Client: The target is a serine hydrolase from Chitinophaga, possibly just one domain: MMGLGWQISRNTINGIRIWKSGGALGFRSYCAVVPDKKMGIIWLSNRSDLAEDEIQEMVDQILSVAKQ

The starting nanobody, numbered sequentially, is: QVQLQESGGGLVQAGGSLRLSCAASGHKYRRILFGWFRQAPGKEREFVGAIAWRSGVTSYADSVKDRFTISRDNAKNTVYLEMNNLKPEDTAVYYCAAEFFYRDSDGYRELEVYWGQGTQVTVSS

Backbone model:
């Protein structure tokens, strides 16, 4: 069963994050919008075994090095 | 629950150096990022720098790049901010922040940042 809503994390270190993760048949997907940075991130992978906290860390690294 | 305690603030002459520490306790969650922020009187809080806990990758605001260094000690659950060549405009309350990823009691995934109470850094000319 797929989740139909978007997650809003109001208190991340890079500001508000509106995000959604999912997966199907060996694929992993992640999408985030970070208004305070004026950025969106799309992550698509054929690594379905990648843990969500690993994806969140990689996203935070990208956001932290990005210029505002 | 999660508690962050900054230390090492104080008064220092321009051109001097100072090292801040931020010790984390009371957590059982996966750590994502530790960050340093600062707020001068009458100004908004601004990003100083961060370290990704898993990879050790650091990032810095342009205003402090090449002068400030962030490091971590995993065994002590502590992050450091080494500040060199300090300038009067670095005067602020410095806050550490830690971002954690966890599942709540209903199984929902959460990102949450926790903040320290701050430590004052004053740079006199």
């Amino acid at each position: 069963m797929m989740g139909l809503g978007w997650q809003i994390s109001r208190n991340t270190i890079n500001g508000i994050r509106i995000w959604k993760s999912g997966g199907a048949l060996g694929f992993r997907s992640y999408c985030a919008v970070v208004p305070d940075k004026k950025m969106g991130i799309i992550w698509l992978s054929n690594r379905s075994d990648l843990a969500e906290d690993e994806i969140q860390e990689m996203v935070d690294q990208i956001l932290s090095v990005a210029k505002q | 629950q999660v508690q962050l305690q900054e230390s090492g603030g104080g008064l220092v002459q321009a051109g001097g150096s100072l090292r801040l520490s931020c010790a984390a306790s009371g957590h059982k969650y996966r750590r994502i990022l530790f960050g340093w922020f600062r707020q001068a009187p009458g100004k908004e809080r601004e990003f100083v720098g961060a370290i990704a806990w898993r990879s050790g990758v650091t990032s810095y605001a342009d205003s402090v790049k090449d002068r400030f260094t962030i490091s971590r000690d995993n065994a002590k659950n502590t992050v450091y901010l080494e500040m060199n060549n300090l300038k009067p405009e670095d005067t602020a309350v410095y806050y550490c922040a830690a971002e954690f990823f966890y599942r709540d009691s209903d199984g929902y995934r959460e990102l949450e940042v926790y903040w320290g109470q701050g430590t004052q850094v004053t740079v006199s000319s």

Consultant: Every structure and effect on binding here comes from computation, not measurement.

Client: Binder Arg54 forms a salt bridge with target Glu54, and binder Glu99 hydrogen-bonds to the target's Ile13 backbone. Is Arg54Lys with Glu99Leu affinity-enhancing, affinity-reducing or neutral?

Consultant: Strongly affinity-reducing, by prediction, with no reliable binding pose. Leucine's side chain cannot make that hydrogen bond, which may contribute.

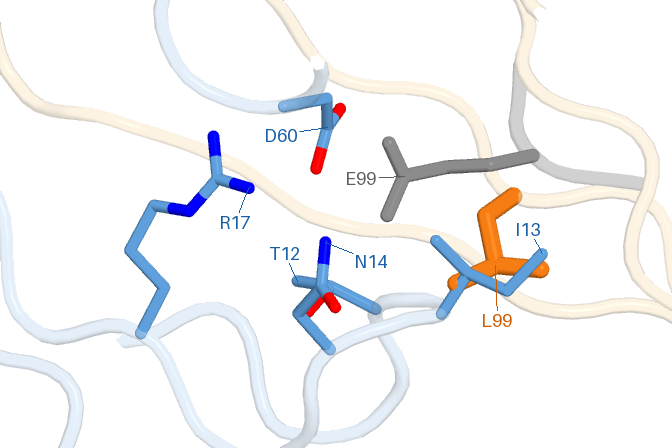
Glu99Leu is overlaid on the baseline pose near target Ile13 and Asp60, with the old side chain gray, the new orange and target residues blue. Each close-up shows one of several predicted models, with close polar atoms joined by dashes; the text goes by what most predictions agree on, which may be fewer bonds.

Client: Binder Ser59 grazes target Val65, while binder Arg109 rests on target Trp19 and pairs with Glu52. Is Ser59Asp with Arg109Ile likely to be stickier?

Consultant: No, likely less sticky. The placement is uncertain, but isoleucine cannot keep arginine's salt bridge.

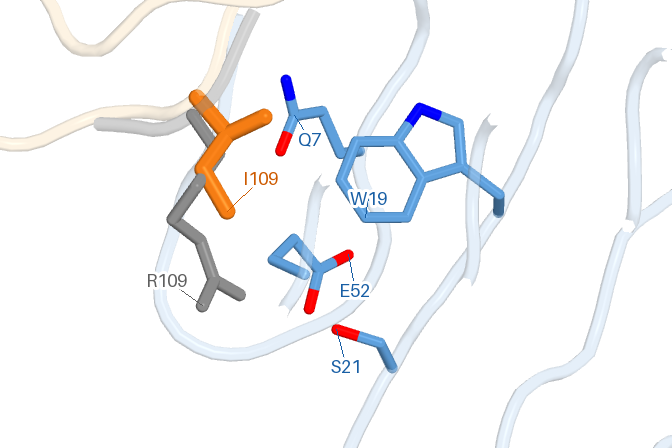
Arg109Ile is shown with target Trp19, Ser21 and Glu52.

Client: Binder Ser55 makes a backbone hydrogen bond to target Glu57. Does Ser55Glu with Ser59Gly give a stronger or weaker binder than the baseline?

Consultant: A much weaker one is predicted, without a dependable pose. The added glutamate might repel target Glu57.

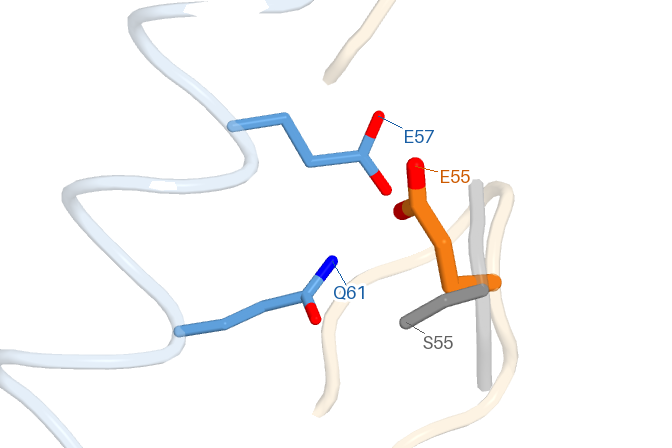
Ser55Glu is overlaid on the baseline pose beside target Glu57 and Gln61.

Client: Binder Arg30 pairs with target Asp53, and binder Ile32 lies against target Asp53 and Glu57. Is binding preserved, improved or reduced following Arg30Ile and Ile32Arg?

Consultant: Reduced, in the model. No clear pose emerges, but the relocated arginine may not replace the original salt bridge.

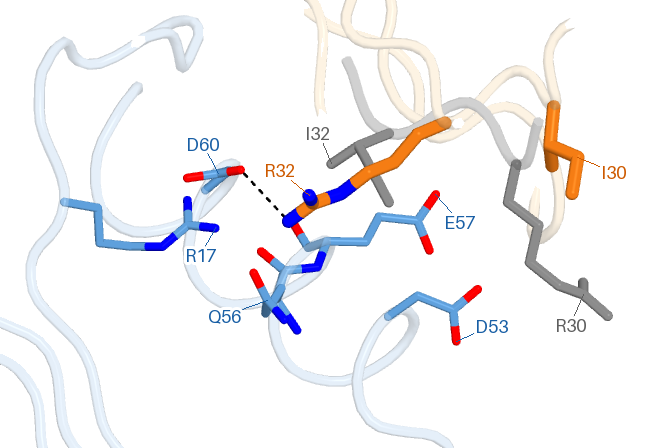
Arg30Ile and Ile32Arg appear with target Asp53, Gln56 and Glu57.

Client: Before I order Ser55Gly, Ser59Arg and Glu99Asn, changing residues that meet target Glu57, Val65 and Ile13 respectively, do they hurt binding?

Consultant: Yes, predicted binding suffers badly. Asparagine may be too short to reach the target's Ile13 backbone, though there is no trustworthy pose to check.

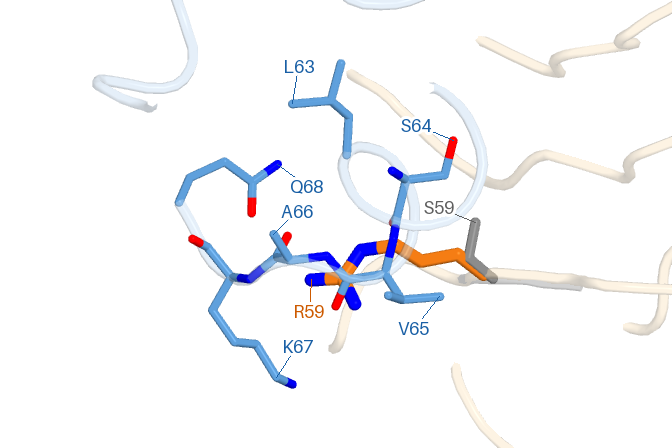
Ser59Arg is overlaid on the baseline pose near target Val65 and Lys67.

Client: Binder Leu33 and Ala97 both touch target Ile13. How would you classify Leu33Val with Ala97Ile?

Consultant: As affinity-reducing in the prediction. The geometry is unresolved, but both positions stay hydrophobic, so shape may matter here.

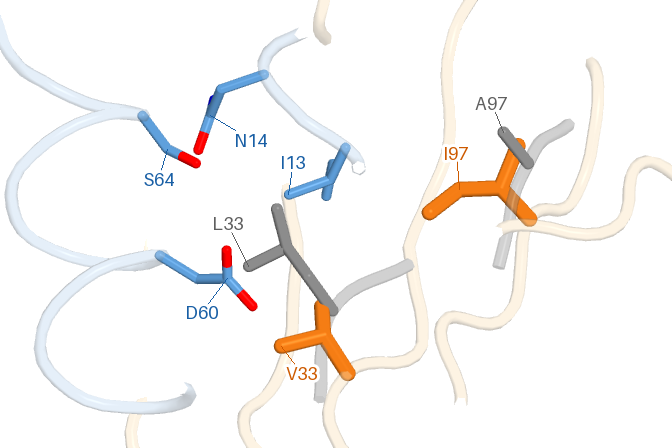
Leu33Val and Ala97Ile are drawn with target Ile13 and Asp60.

Client: Binder Val113 lies along target Asn11, Thr12 and Ile13, bonding backbone to backbone with Asn11. Is Val113Phe with Arg109Ile likely to be stickier?

Consultant: No, likely less sticky, and without a settled pose. Either the added bulk or the lost pairing with target Glu52 could be responsible.

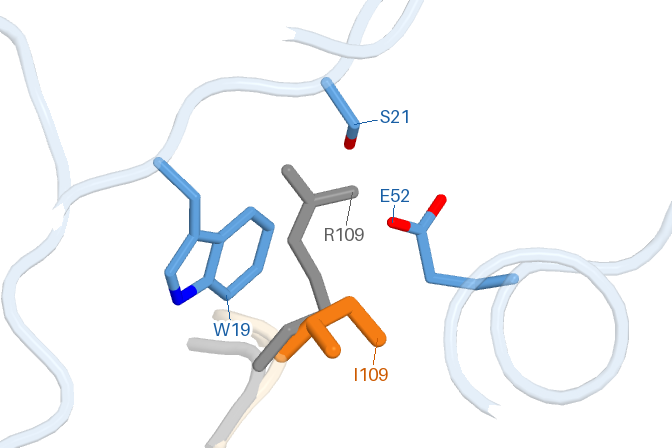
Arg109Ile appears beside target Trp19, Ser21 and Glu52.

Client: Binder Ala52 touches target Gln61, and binder Arg54 pairs with target Glu54. Is the Ala52Gly, Arg54Asn variant stronger or weaker?

Consultant: Stronger, by prediction, and it becomes the baseline. Gly52 only brushes target Glu57 and Gln61, Asn54 only brushes target Asp53 and Glu57, and binder Ser55 loses its backbone hydrogen bond. These contacts don't explain the gain.

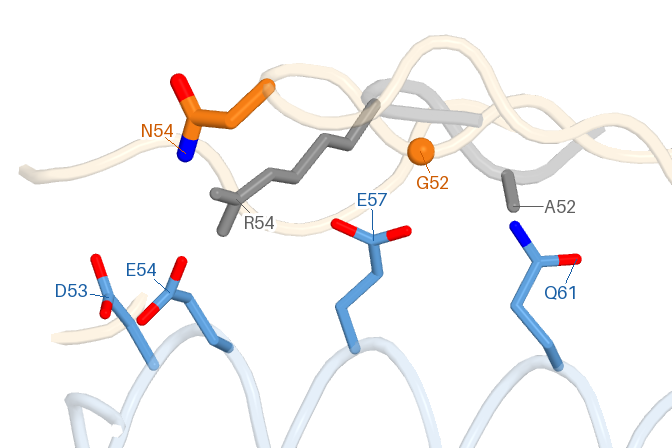
Ala52Gly and Arg54Asn are shown with target Asp53, Glu54, Glu57 and Gln61.

Client: Binder Leu33 now touches target Ile13 and Gln61, binder Leu111 meets target Thr12, Arg17 and Gln56, and binder Val113 still holds target Asn11. What happens to binding following Leu33Asn, Leu111Gln and Val113Leu?

Consultant: It is predicted to fall sharply, with no credible pose. Making two packing leucines polar may cost hydrophobic contact, but no single substitution can be blamed.

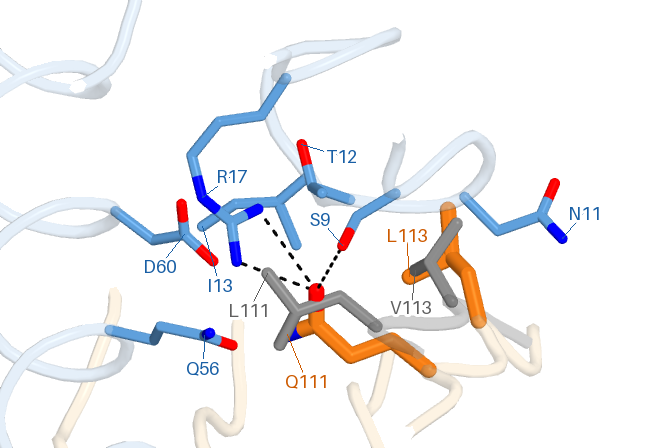
Leu111Gln and Val113Leu appear with target Ser9, Asn11 and Arg17.

Client: Suppose I order Leu111Gln and Val113Leu with Ile32Thr, replacing the isoleucine against target Asp53 and Glu57. Does that hurt?

Consultant: No, it is expected to help, and all three join the baseline. Gln111 hydrogen-bonds to target Ser9, Arg17 and Asn11, Leu113 touches Asn11, and Thr32 has no stable contact. Binder Arg31 takes over from Arg30 in pairing with target Asp53. These polar contacts may explain the gain, and the contrast casts suspicion on Leu33Asn in the previous variant.

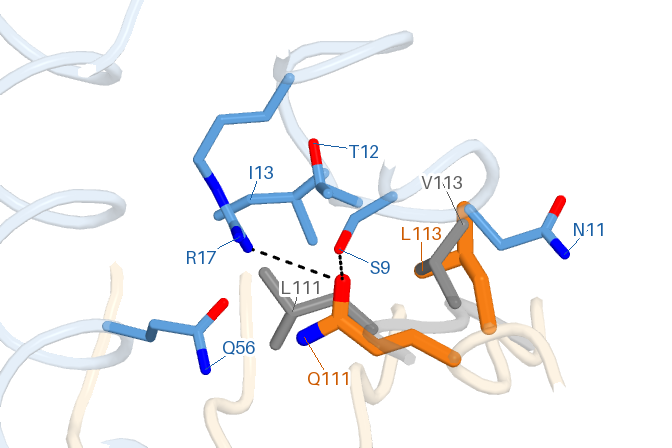
Leu111Gln and Val113Leu are drawn with target Ser9, Asn11, Thr12 and Arg17.

Client: Binder Leu33 sits against target Ile13, Glu57, Asp60 and Gln61. Binder Glu99 pairs with target Arg17 near Asp60, and binder Asp106 has no lasting contact. How do you classify Leu33Asn, Glu99Gln and Asp106Ser together?

Consultant: Strongly affinity-reducing, as modelled. The pose is uncertain, but losing leucine's packing is a plausible cause.

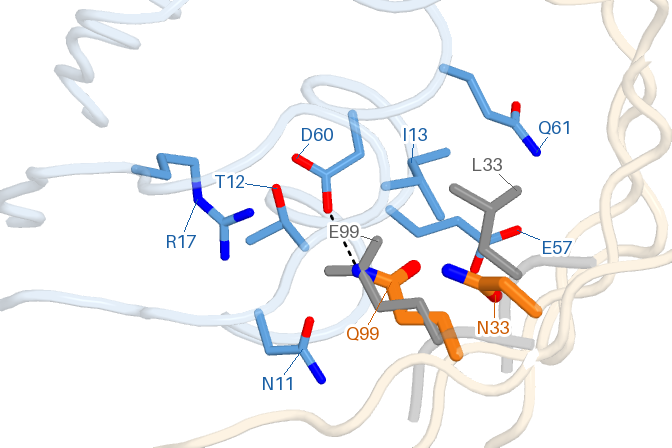
Leu33Asn and Glu99Gln appear with target Ile13, Arg17 and Asp60.

Client: Binder Trp53 makes no consistent target contact. Is Trp53Arg with Glu99Gln likely to be stickier?

Consultant: No, likely far less sticky. Gln99 keeps the bond to the target's Ile13 backbone and adds one to Asp60. Arg53 pairs with target Glu57 while binder Arg31 loses that salt bridge, suggesting that the arginines compete.

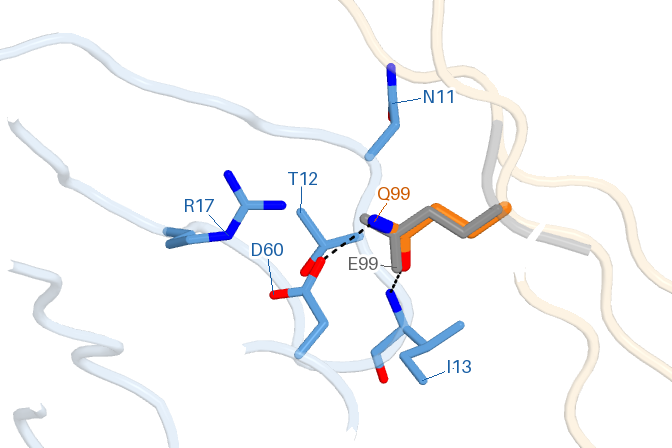
Glu99Gln is shown with target Thr12, Ile13, Arg17 and Asp60.

Client: Binder Glu112 only skims target Asn11. Is Glu112Asp with Glu99Gln stronger or weaker?

Consultant: Neither; predicted binding is about equal, and the baseline stays. Asp112 still skims Asn11. Gln99 trades the salt bridge with target Arg17 for a hydrogen bond to Asp60, perhaps an even exchange because it also relieves repulsion. That points to Trp53Arg as the previous variant's likelier problem.

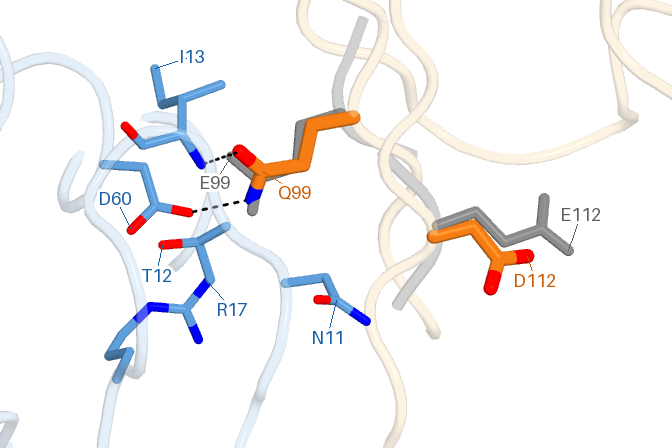
Glu99Gln and Glu112Asp appear with target Asn11, Arg17 and Asp60.

Client: Binder Gly52 brushes target Glu57 and Gln61, and binder Leu113 touches target Asn11. Is binding preserved following Gly52Ala and Leu113Ile?

Consultant: No, computed binding is greatly reduced, with no convincing pose. The extra methyl or the shifted branch might fit poorly.

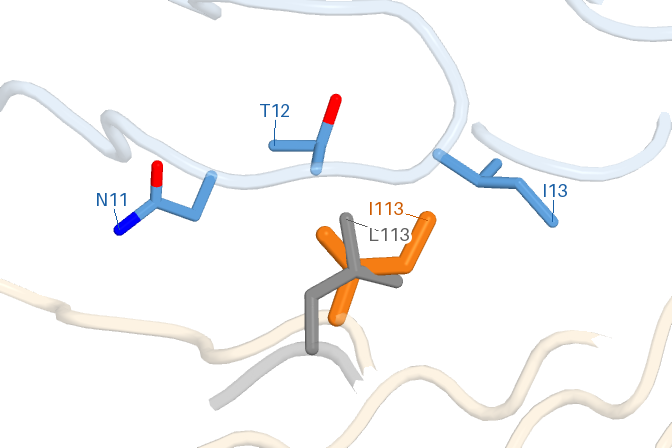
Leu113Ile is drawn beside target Asn11, Thr12 and Ile13.

Client: Binder Ser59 hydrogen-bonds to target Gln61, while binder Tyr102 and Glu112 graze target Asp53 and Asn11 respectively. Before I order Ser59Ala, Tyr102His and Glu112Gln, do they hurt?

Consultant: Yes, modelled binding suffers greatly. Ala59 touches Gln61 without the hydrogen bond, His102 has no steady partner, and Gln112 still grazes Asn11. Binder Arg31 also cedes target Asp53 to binder Arg30. Either lost bond could matter.

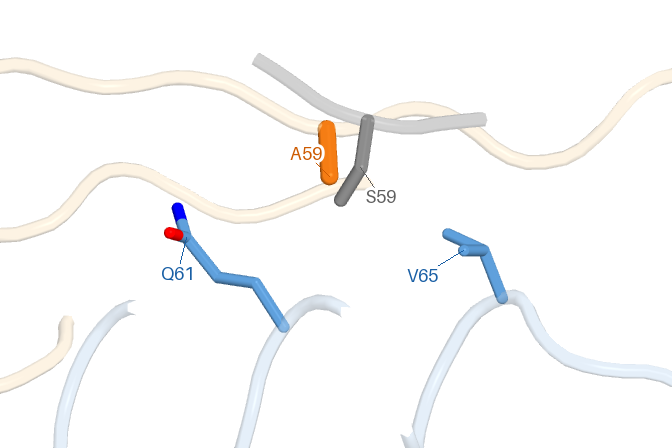
Ser59Ala appears with target Gln61 and Val65.

Client: Binder Phe101 covers target Asp53, Gln56, Glu57 and Asp60, and binder Gln111 bonds to target Ser9 and Arg17. How do you classify Phe101Leu, Tyr102Phe and Gln111Leu together?

Consultant: Strongly affinity-reducing, by prediction. The pose shifts: Leu101 meets target Glu52 and Asp53, Phe102 has no stable contact, and Leu111 lies against target Thr12, Arg17 and Gln56, with a backbone bond to Ser9. Less helix coverage and the loss of glutamine's side-chain bonds probably contribute, as may binder Arg31 leaving target Asp53.

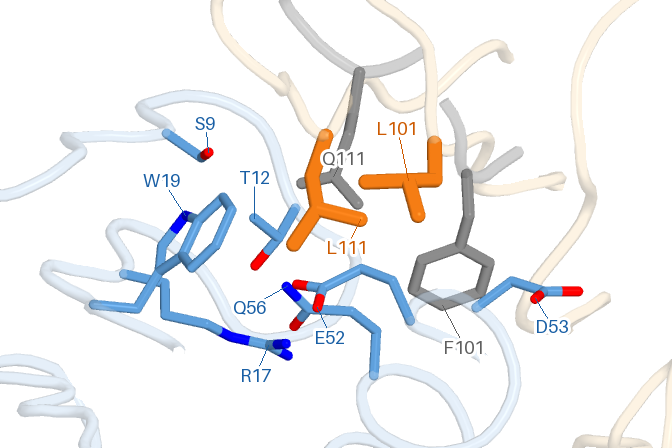
Phe101Leu and Gln111Leu are shown with target Ser9, Arg17, Glu52 and Asp53.

Client: Binder Leu33 spans target Ile13 and the helix, while binder Arg109 now lacks a steady contact. Is Leu33Asn with Arg109Pro likely to be stickier?

Consultant: No, likely much less sticky. Asn33 hydrogen-bonds to target Gln61 and the Glu57 backbone, and Pro109 touches target Trp19. The new bonds apparently cannot offset losing leucine's contact with Ile13 and the salt bridges from binder Arg31 and Glu99 to target Glu57 and Arg17.

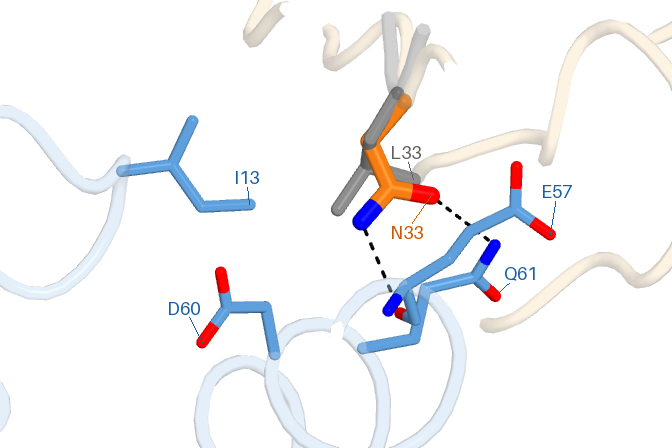
Leu33Asn is drawn with target Ile13, Glu57, Asp60 and Gln61.

Client: Binder Leu33 and Glu99 both contact target Ile13. Is a variant with just Leu33Asn and Glu99Gln stronger or weaker?

Consultant: Much weaker in the prediction, with no reliable pose. Since Glu99Gln is tolerated alongside Glu112Asp, Leu33Asn is the likelier cause.

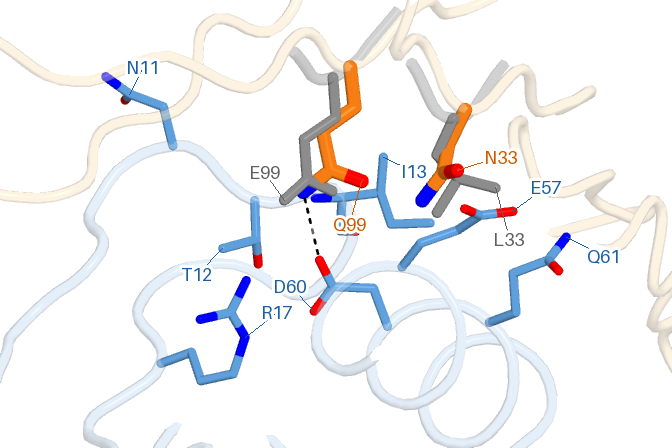
Leu33Asn and Glu99Gln appear near target Ile13, Arg17 and Gln61.

Client: Binder Arg31 forms salt bridges with target Asp53, Glu54 and Glu57, and binder Leu113 touches target Asn11. Is binding preserved, improved or reduced following Arg31Asn and Leu113Asn?

Consultant: Heavily reduced, as computed, and the placement is unclear. Removing the positive charge from that acidic patch is a plausible reason, though Leu113Asn may share the blame.

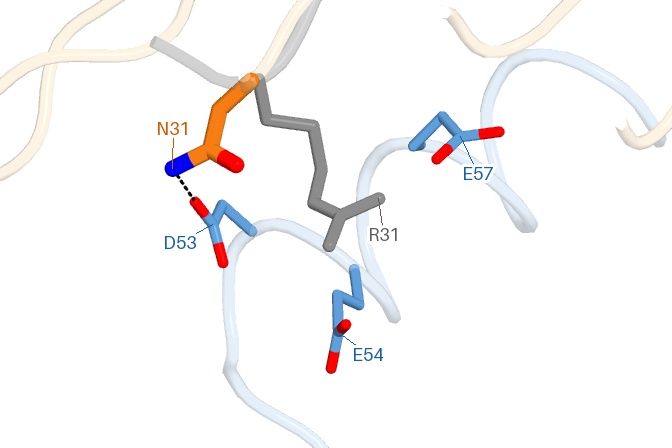
Arg31Asn is shown with target Asp53, Glu54 and Glu57.

Client: Which design is best overall?

Consultant: The baseline carrying Ile32Thr, Ala52Gly, Arg54Asn, Leu111Gln and Val113Leu. It is predicted to bind far better than the start, with moderate confidence in its interface. Its sequence is: QVQLQESGGGLVQAGGSLRLSCAASGHKYRRTLFGWFRQAPGKEREFVGAIGWNSGVTSYADSVKDRFTISRDNAKNTVYLEMNNLKPEDTAVYYCAAEFFYRDSDGYREQELYWGQGTQVTVSS

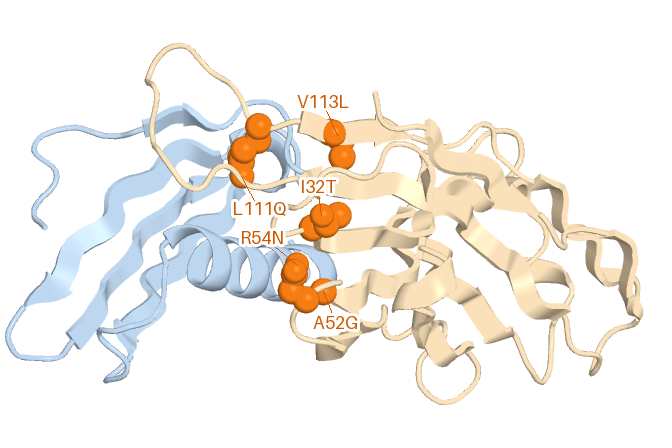
The whole complex shows the target in pale blue and the binder in pale orange, with substituted side chains as orange spheres.

Client: What does this target want from a binder?

Consultant: Along the target's acidic helix, the predictions favor arginine at binder position 31 facing target Asp53, Glu54 and Glu57, an aromatic ring at 101, and small hydrogen-bonding serines at 55 and 59 for target Glu57 and Gln61. Target Ile13 appears to want hydrophobic cover from binder Leu33 and Phe37, plus a backbone hydrogen bond from glutamate or glutamine at 99. Glutamine at 111 suits target Ser9 and Arg17, while the binder's framework residues Phe47 and Asp62 meet target Val65 and Lys67.

The predictions most consistently disfavor asparagine at 33. They also caution against a competing arginine at 53, leucine or asparagine at 99, and disturbing binder Gly52 and Leu113 together. Because every variant combines substitutions, each single-position preference remains an inference.